# Reshaping a nanobody against a Eubacteriales RNA-binding protein

Our target was an RNA-binding protein from Eubacteriales, or possibly one domain of it: MCESNAYLKDGDNEVMLMESVDTIEPYENGLKLMDSFGKQMFIKAKIKNMTLLNHRIILEKLPLDNL

The starting binder was this nanobody: DVQLVESGGGLVQPGGSLRLSCAASGDIRSTLFMGWYRQAPGKQRELVATIMSSGSINYADSVKGRFTISRDNAKNTVYLQMNSLRPEDTAVYYCNALIQRSEGRYDWYWGQGTLVTVSS

A model of the two together, with the target as the first chain:
């Protein structure tokens, strides 16, 4: 019903990556997000938490990129 | 193709200052996040300072008050002003950025690093 927005968090700061997220799925070593209009985003990040009553999906950078 | 190039490292006495620069070049649509990490020999890479496209800044506790991060959006460049340097700041400093090359594609990029040595 209510749609959630995805943010990238860094310390106490965050930036919105996508509004109205419809799906999130694993893709390669990261995530594939799709909004309600079919717009896609691919990002190497992990889900830190979701506070669905607040309509927020928080992503963060993968720990230590050894590449 | 995108490339990050760090500069400004070197040898400095304790209490001294250095200014690091990291320029992103290539096929860049936007840069969402830029920052500095460092790695001393035998240690894990650690966050030093980061700056988001919004201007929001995050510092590691160990560098607060001594280091200042800034960015020049027109040049896709991030700077790290390092003051009151200590021997424990000795490390290779790596630039890191989240860069959009095309719509819907955001990837992380790393530079090759610049060595900072703080020695009495």
């Amino acid at each position: 019903m209510c749609e959630s927005n995805a943010y990238l968090k860094d310390g106490d700061n965050e930036v919105m990556l996508m509004e109205s997220v419809d799906t999130i799925e694993p893709y390669e070593n990261g995530l594939k997000l799709m909004d309600s209009f079919g717009k896609q985003m691919f990002i190497k990040a992990k889900i830190k938490n979701m506070t669905l009553l607040n309509h927020r999906i928080i992503l963060e950078k993968l720990p230590l990129d050894n590449l | 193709d995108v490339q990050l190039v760090e500069s400004g490292g070197g040898l400095v006495q304790p209490g001294g200052s250095l200014r690091l620069s990291c320029a992103a070049s290539g096929d860049i649509r936007s840069t969402l996040f830029m920052g500095w990490y460092r790695q001393a020999p035998g240690k894990q890479r650690e966050l030093v300072a980061t700056i988001m496209s919004s201007g929001s800044i995050n510092y590691a506790d160990s560098v607060k008050g001594r280091f200042t991060i800034s960015r020049d959006n027109a040049k896709n460049t991030v700077y790290l002003q390092m003051n009151s340097l200590r021997p424990e700041d000795t490390a290779v400093y790596y630039c890191n950025a989240l860069i959009q090359r095309s719509e819907g594609r955001y990837d992380w990029y790393w530079g090759q690093g610049t060595l900072v040595t703080v020695s009495s």

Every structure and every effect on binding that follows was computed, not measured.

## Step 1: M52I and G104A

We began with two binder loops. In CDR2, M52 lay against target D10, N13, E14 and V15, while G104 in CDR3 shared a backbone hydrogen bond with target F42. The replacements scored above the start, making this design the parent, the one to build on and compare against.

I52 gave up E14. A104 kept the bond and added packing against target Q40 and F42. Elsewhere, binder R45 reached target L64, and binder Y106 reached target I43. Alanine's methyl group may have improved the fit, though the credit could not be divided.

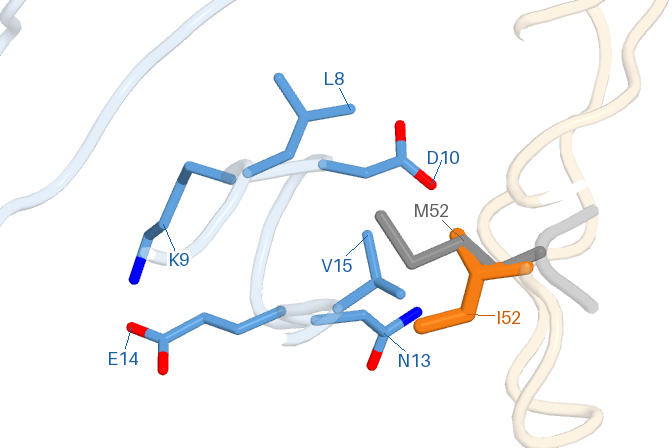
M52I near target D10, N13, E14 and V15, with the old side chain gray, the new one orange and target residues blue. The close-ups each come from a single predicted structure, whose polar contacts are dashed; only those that persist from model to model count as bonds in the text.

## Step 2: T50V and I52V

Within CDR2, T50 hydrogen-bonded to target D10, and I52 covered target D10, N13 and V15. Valine at both sites was predicted to be damaging, and the parent stayed. The variant could not be placed reliably. Valine has threonine's shape without its hydroxyl, so losing the D10 bond was a plausible cause.

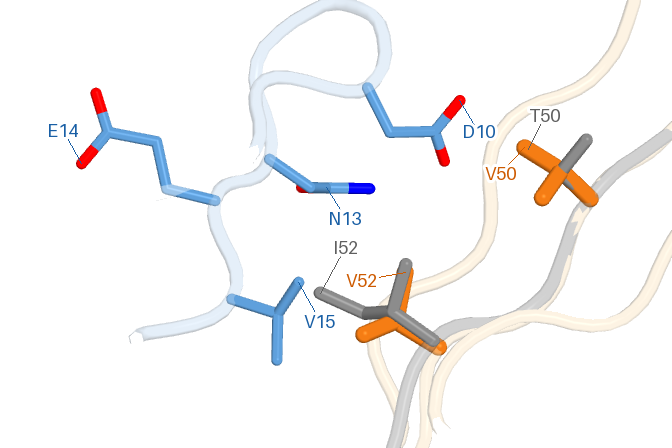
T50V and I52V laid onto the parent's pose, beside target D10, N13, E14 and V15.

## Step 3: N58L

The binder's N58, also in CDR2, only grazed target D10, G11 and N13. Leucine scored below the parent and was dropped. It brushed the same residues plus target D12, suggesting that a greasy side chain found little to bury itself against on this polar turn.

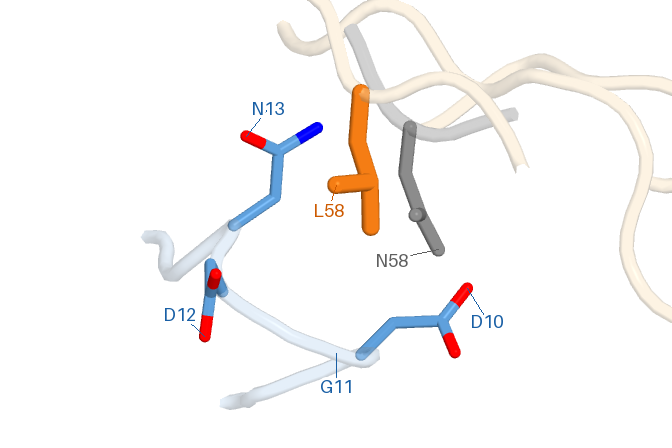
N58L beside target D10, G11, D12 and N13.

## Step 4: S56K and A104G

S56 in CDR2 rested on target N13, and binder A104 on target Q40 and F42. With lysine at 56 and glycine back at 104, the design fell below the parent. No dependable pose emerged. Lysine may have been too long, or glycine may have cost packing and loosened CDR3.

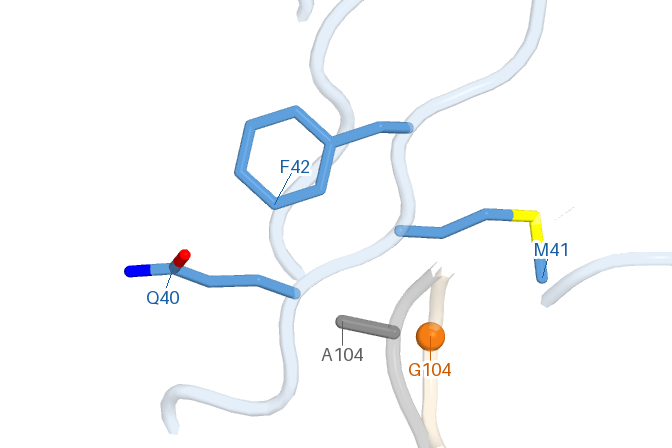
A104G beside target Q40, M41 and F42.

## Step 5: N96W and R105K

In CDR3, N96 hydrogen-bonded to target K61, and R105 leaned on target F42. These replacements were predicted to be severely damaging. The binding geometry was uncertain, but tryptophan was the likelier culprit, being much larger than asparagine and lacking a side-chain oxygen to accept a bond from lysine.

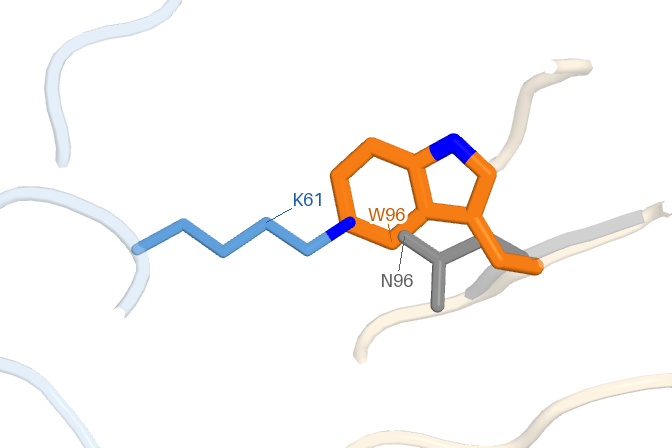
N96W superimposed on the parent's pose, next to target K61.

## Step 6: I52M and A104F

Binder I52, over target D10, N13 and V15, reverted to methionine, while binder A104, against target Q40 and F42, became phenylalanine. The result scored far below the parent and gave no trustworthy pose. Since methionine had been accommodated at the start, suspicion fell on the bulky ring at 104.

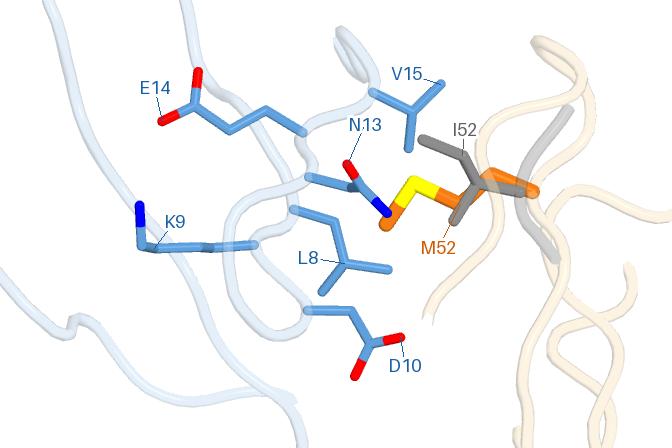
I52M near target D10, N13, E14 and V15.

## Step 7: R105K and Y106F

Binder R105 touched target F42. Its neighbor Y106 lay against target M41 and I43 and bonded to F42 backbone to backbone. The pair was predicted to be damaging, and the contacts could not be read with confidence. Arginine's flat guanidinium group, tyrosine's hydroxyl or both may have mattered.

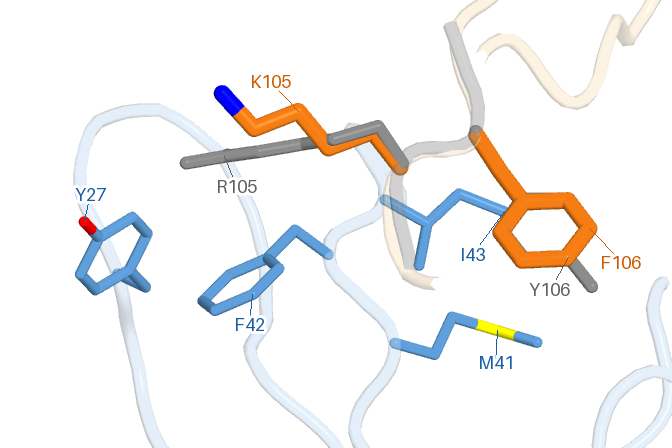
R105K and Y106F with target Y27, M41, F42 and I43.

## Step 8: I52L and S54I

Back in CDR2, I52 met target D10, N13 and V15, whereas S54 had no steady partner. This combination scored above the parent and took its place.

L52 added target E14, I54 skimmed E14 and V15, and binder N58 gained a hydrogen bond to target D10. Methionine at 52 had also reached E14, so a better-seated loop seemed a likelier explanation than that contact alone.

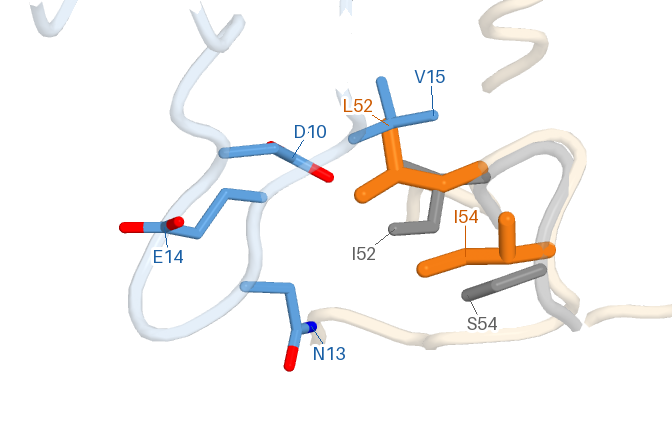
I52L and S54I beside target D10, N13, E14 and V15.

## Step 9: Y106F and W108Y

In CDR3, Y106 ran along target M41, F42 and I43. W108 pressed against target K44 and K61 and hydrogen-bonded to the K44 backbone. Replacing both put the design far below the parent, with its placement unresolved. Tyrosine probably could not reproduce the breadth and bonding geometry of tryptophan's indole, although Y106F had also featured in an earlier loss.

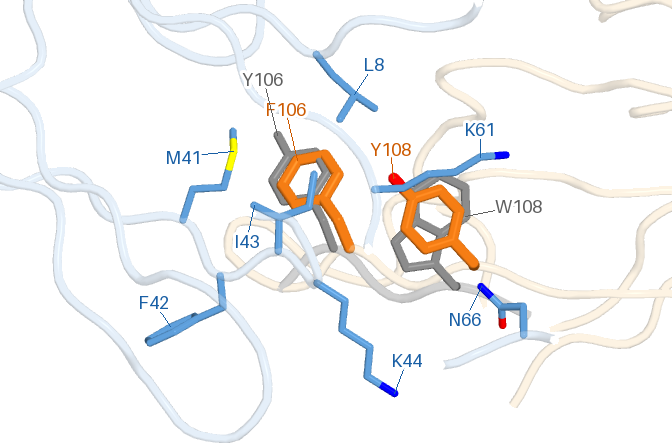
Y106F and W108Y among target M41, F42, I43, K44 and K61.

## Step 10: F33W and T50L

Both binder residues addressed target D10, F33 from CDR1 by packing and T50 by a hydrogen bond. The prediction was of heavy damage. Without a reliable structure, we could only infer that the lost hydroxyl or the added bulk disrupted the fit around the aspartate.

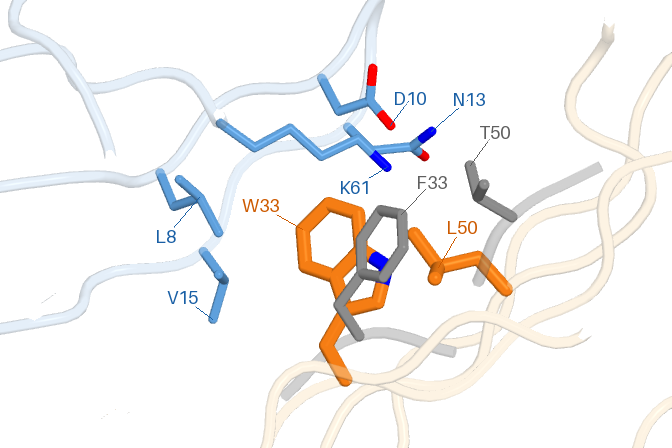
F33W and T50L near target L8, D10, N13 and V15.

## Step 11: S56T

Here binder S56, which sat against target N13, gained a methyl group. That alone scored far below the parent, and no convincing pose remained. Threonine's branch may have crowded N13 or distorted CDR2. A need for a small residue would also fit the earlier lysine result.

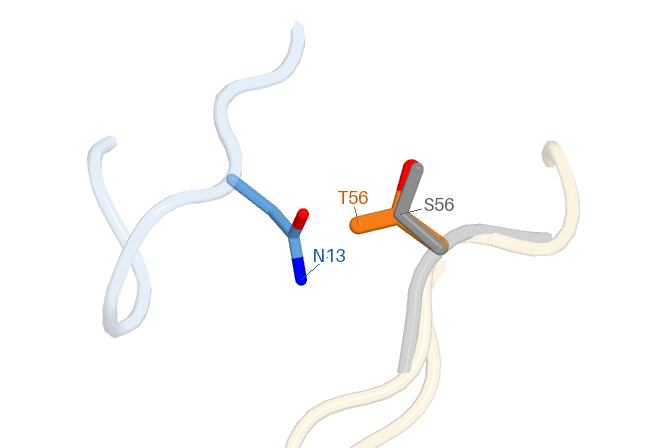
S56T laid onto the parent's pose, beside target N13.

## Step 12: I57T

Next door, binder I57 hydrogen-bonded through its backbone to target N13. Threonine was predicted to be tolerated, scoring about level with the parent, and was not adopted. The bond persisted, presumably because it did not depend on the side chain.

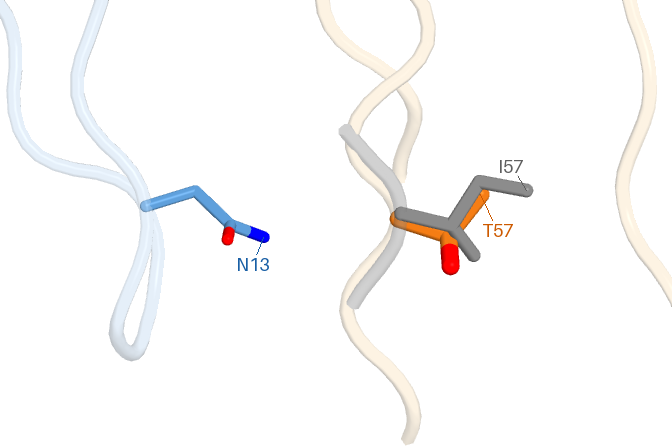
I57T beside target N13.

## Step 13: R105W

R105 in CDR3 lay against the ring of target F42. Tryptophan was predicted to be advantageous, and this design became the parent.

W105 kept F42 and also reached target Y27, while binder R45 lost its contact with target L64. As a lone replacement, it earned the credit. A broad indole probably suited this aromatic patch better than a flexible, charged chain.

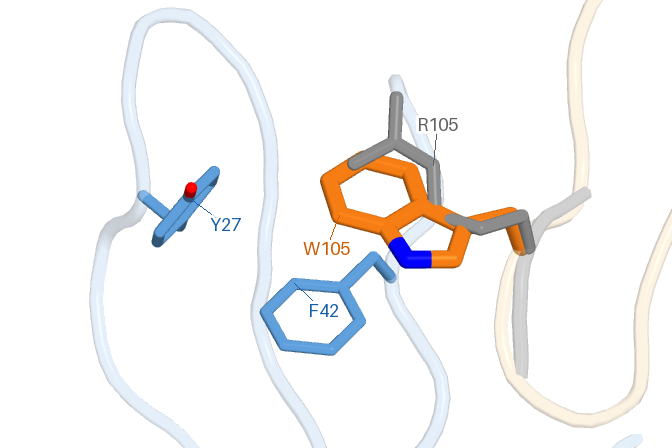
R105W with target Y27 and F42.

## Step 14: L32D and Y106R

L32 in CDR1 lightly touched target V15 and L17, and binder Y106 covered target M41 and I43 while bonding to the F42 backbone. The charged pair scored below the parent.

Yet D32 settled against L17, R106 kept tyrosine's contacts, and binder W108 picked up target L8. The contacts did not explain the loss. One possibility was the cost of stripping water from charges beside hydrophobic residues.

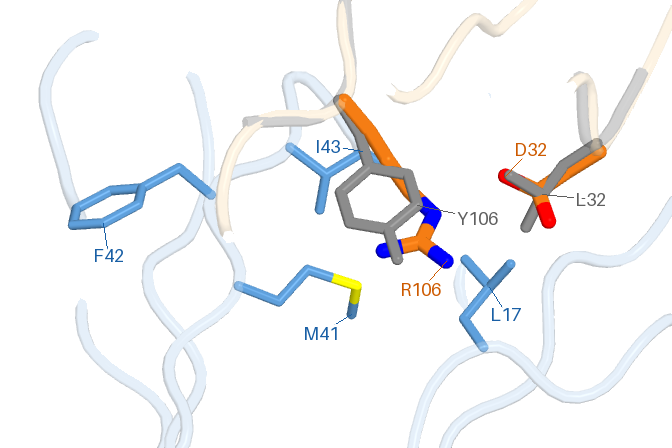
L32D and Y106R with target L17, M41, F42 and I43.

## Step 15: L98K and Y106R

Binder L98 in CDR3 rested on target I43, which binder Y106 touched along with target M41 and F42. Making both basic was predicted to be strongly damaging, and left the pose in doubt. Burying charge against I43 was a reasonable suspect.

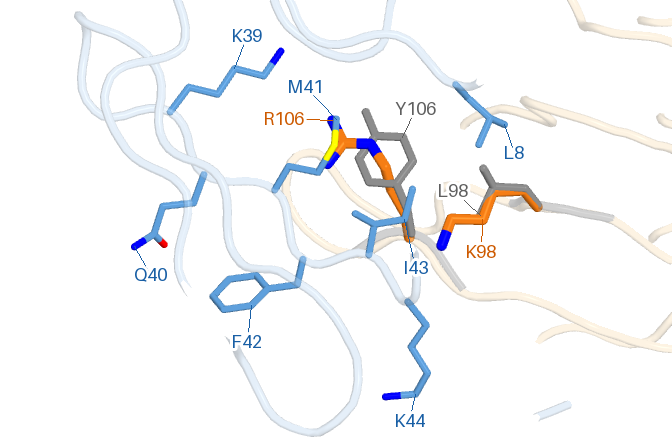
L98K and Y106R overlaid on the parent's pose, near target M41, F42, I43 and K44.

## Step 16: T50F and N96D

Binder T50 hydrogen-bonded to target D10, and binder N96 to target K61. The variant scored far below the parent and could not be positioned with confidence. Aspartate could in principle pair with K61, so the large, nonpolar ring at 50 looked more suspect, though N96D was never tested alone.

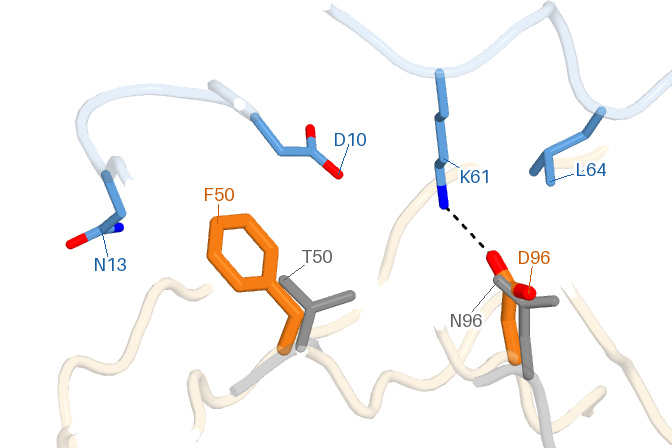
T50F and N96D with target D10, N13, K61 and L64.

## Step 17: T50I and I54L

In CDR2, T50 still bonded to target D10, and I54 by now lay against target V15. Severe damage was predicted for these replacements, with no settled pose. Every replacement of T50 had removed its hydroxyl and scored below its parent, which suggested that the bond mattered, although each came with a second change.

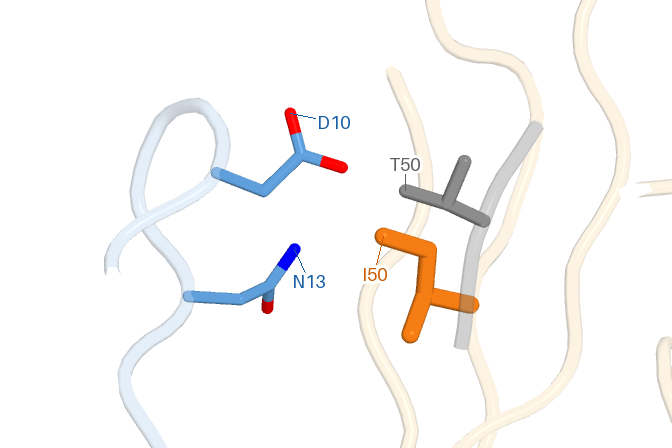
T50I beside target D10 and N13.

## Step 18: L32V and F33Y

In CDR1, L32 grazed target V15 and L17, and F33 lay on target L8 and D10. Together the replacements scored above the parent, and both were kept.

V32 made only glancing contact with target L8, V15 and L17, and Y33 retained phenylalanine's partners, so the contacts offered little explanation. Tyrosine's hydroxyl may have suited the polar surroundings of D10, but no new hydrogen bond appeared.

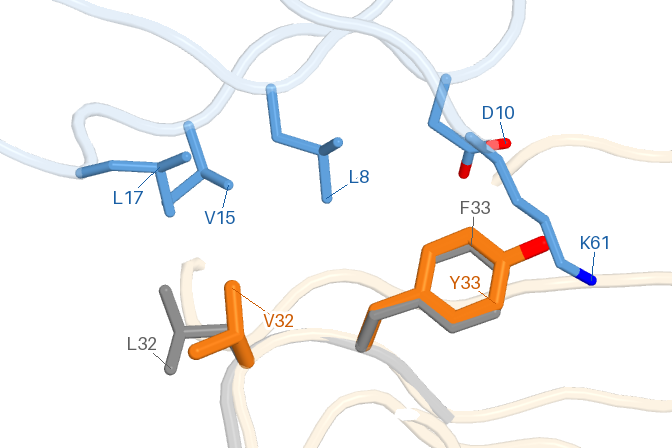
L32V and F33Y near target L8, D10, V15 and L17.

## The final design and what this target asked for

The design from step 18 was the best overall. Carrying L32V, F33Y, M52L, S54I, G104A and R105W, it scored far above the start and had a confidently predicted interface.

Its sequence was: DVQLVESGGGLVQPGGSLRLSCAASGDIRSTVYMGWYRQAPGKQRELVATILSIGSINYADSVKGRFTISRDNAKNTVYLQMNSLRPEDTAVYYCNALIQRSEAWYDWYWGQGTLVTVSS

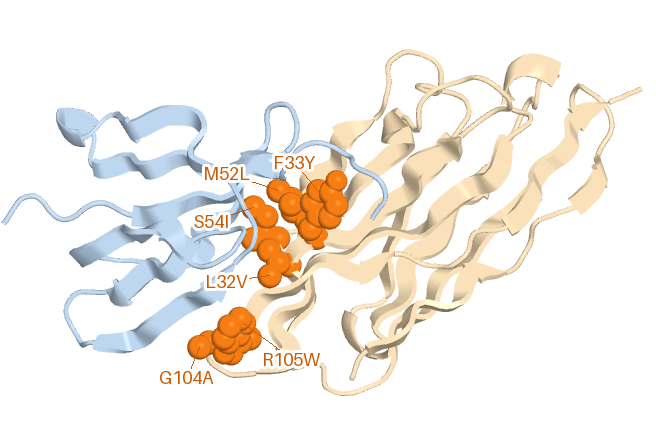
The final complex, with the target pale blue, the binder pale orange and side chains that differ from the start as orange spheres.

The predictions favored a CDR3 lying along the target strand from Q40 to I43, with binder positions 104 and 106 bonded to the F42 backbone. They preferred a small alanine at 104 and, most clearly, tryptophan at 105 against target Y27 and F42. Uncharged binder L98 and Y106 covered target I43, and binder W108 bonded to the backbone of target K44. Binder Y37 and N96 supplied polar partners for target K61, while framework W110 met target L64 and L67.

Around target D10, the favored binder offered hydrogen bonds from T50 and N58 and an aromatic ring at 33. Its aliphatic L52 and I54 covered target V15, and its small S56 sat against target N13. Binder position 57, working through its backbone, accepted either isoleucine or threonine.

As for what to avoid in the binder, the predictions argued directly against threonine at 56 and leucine at 58. Less certainly, because the replacements came in pairs, they disfavored losing the hydroxyl at 50, putting large rings at 96 or 104, shrinking W108, replacing Y106, and bringing charge to the target's hydrophobic residues from positions 32, 98 or 106.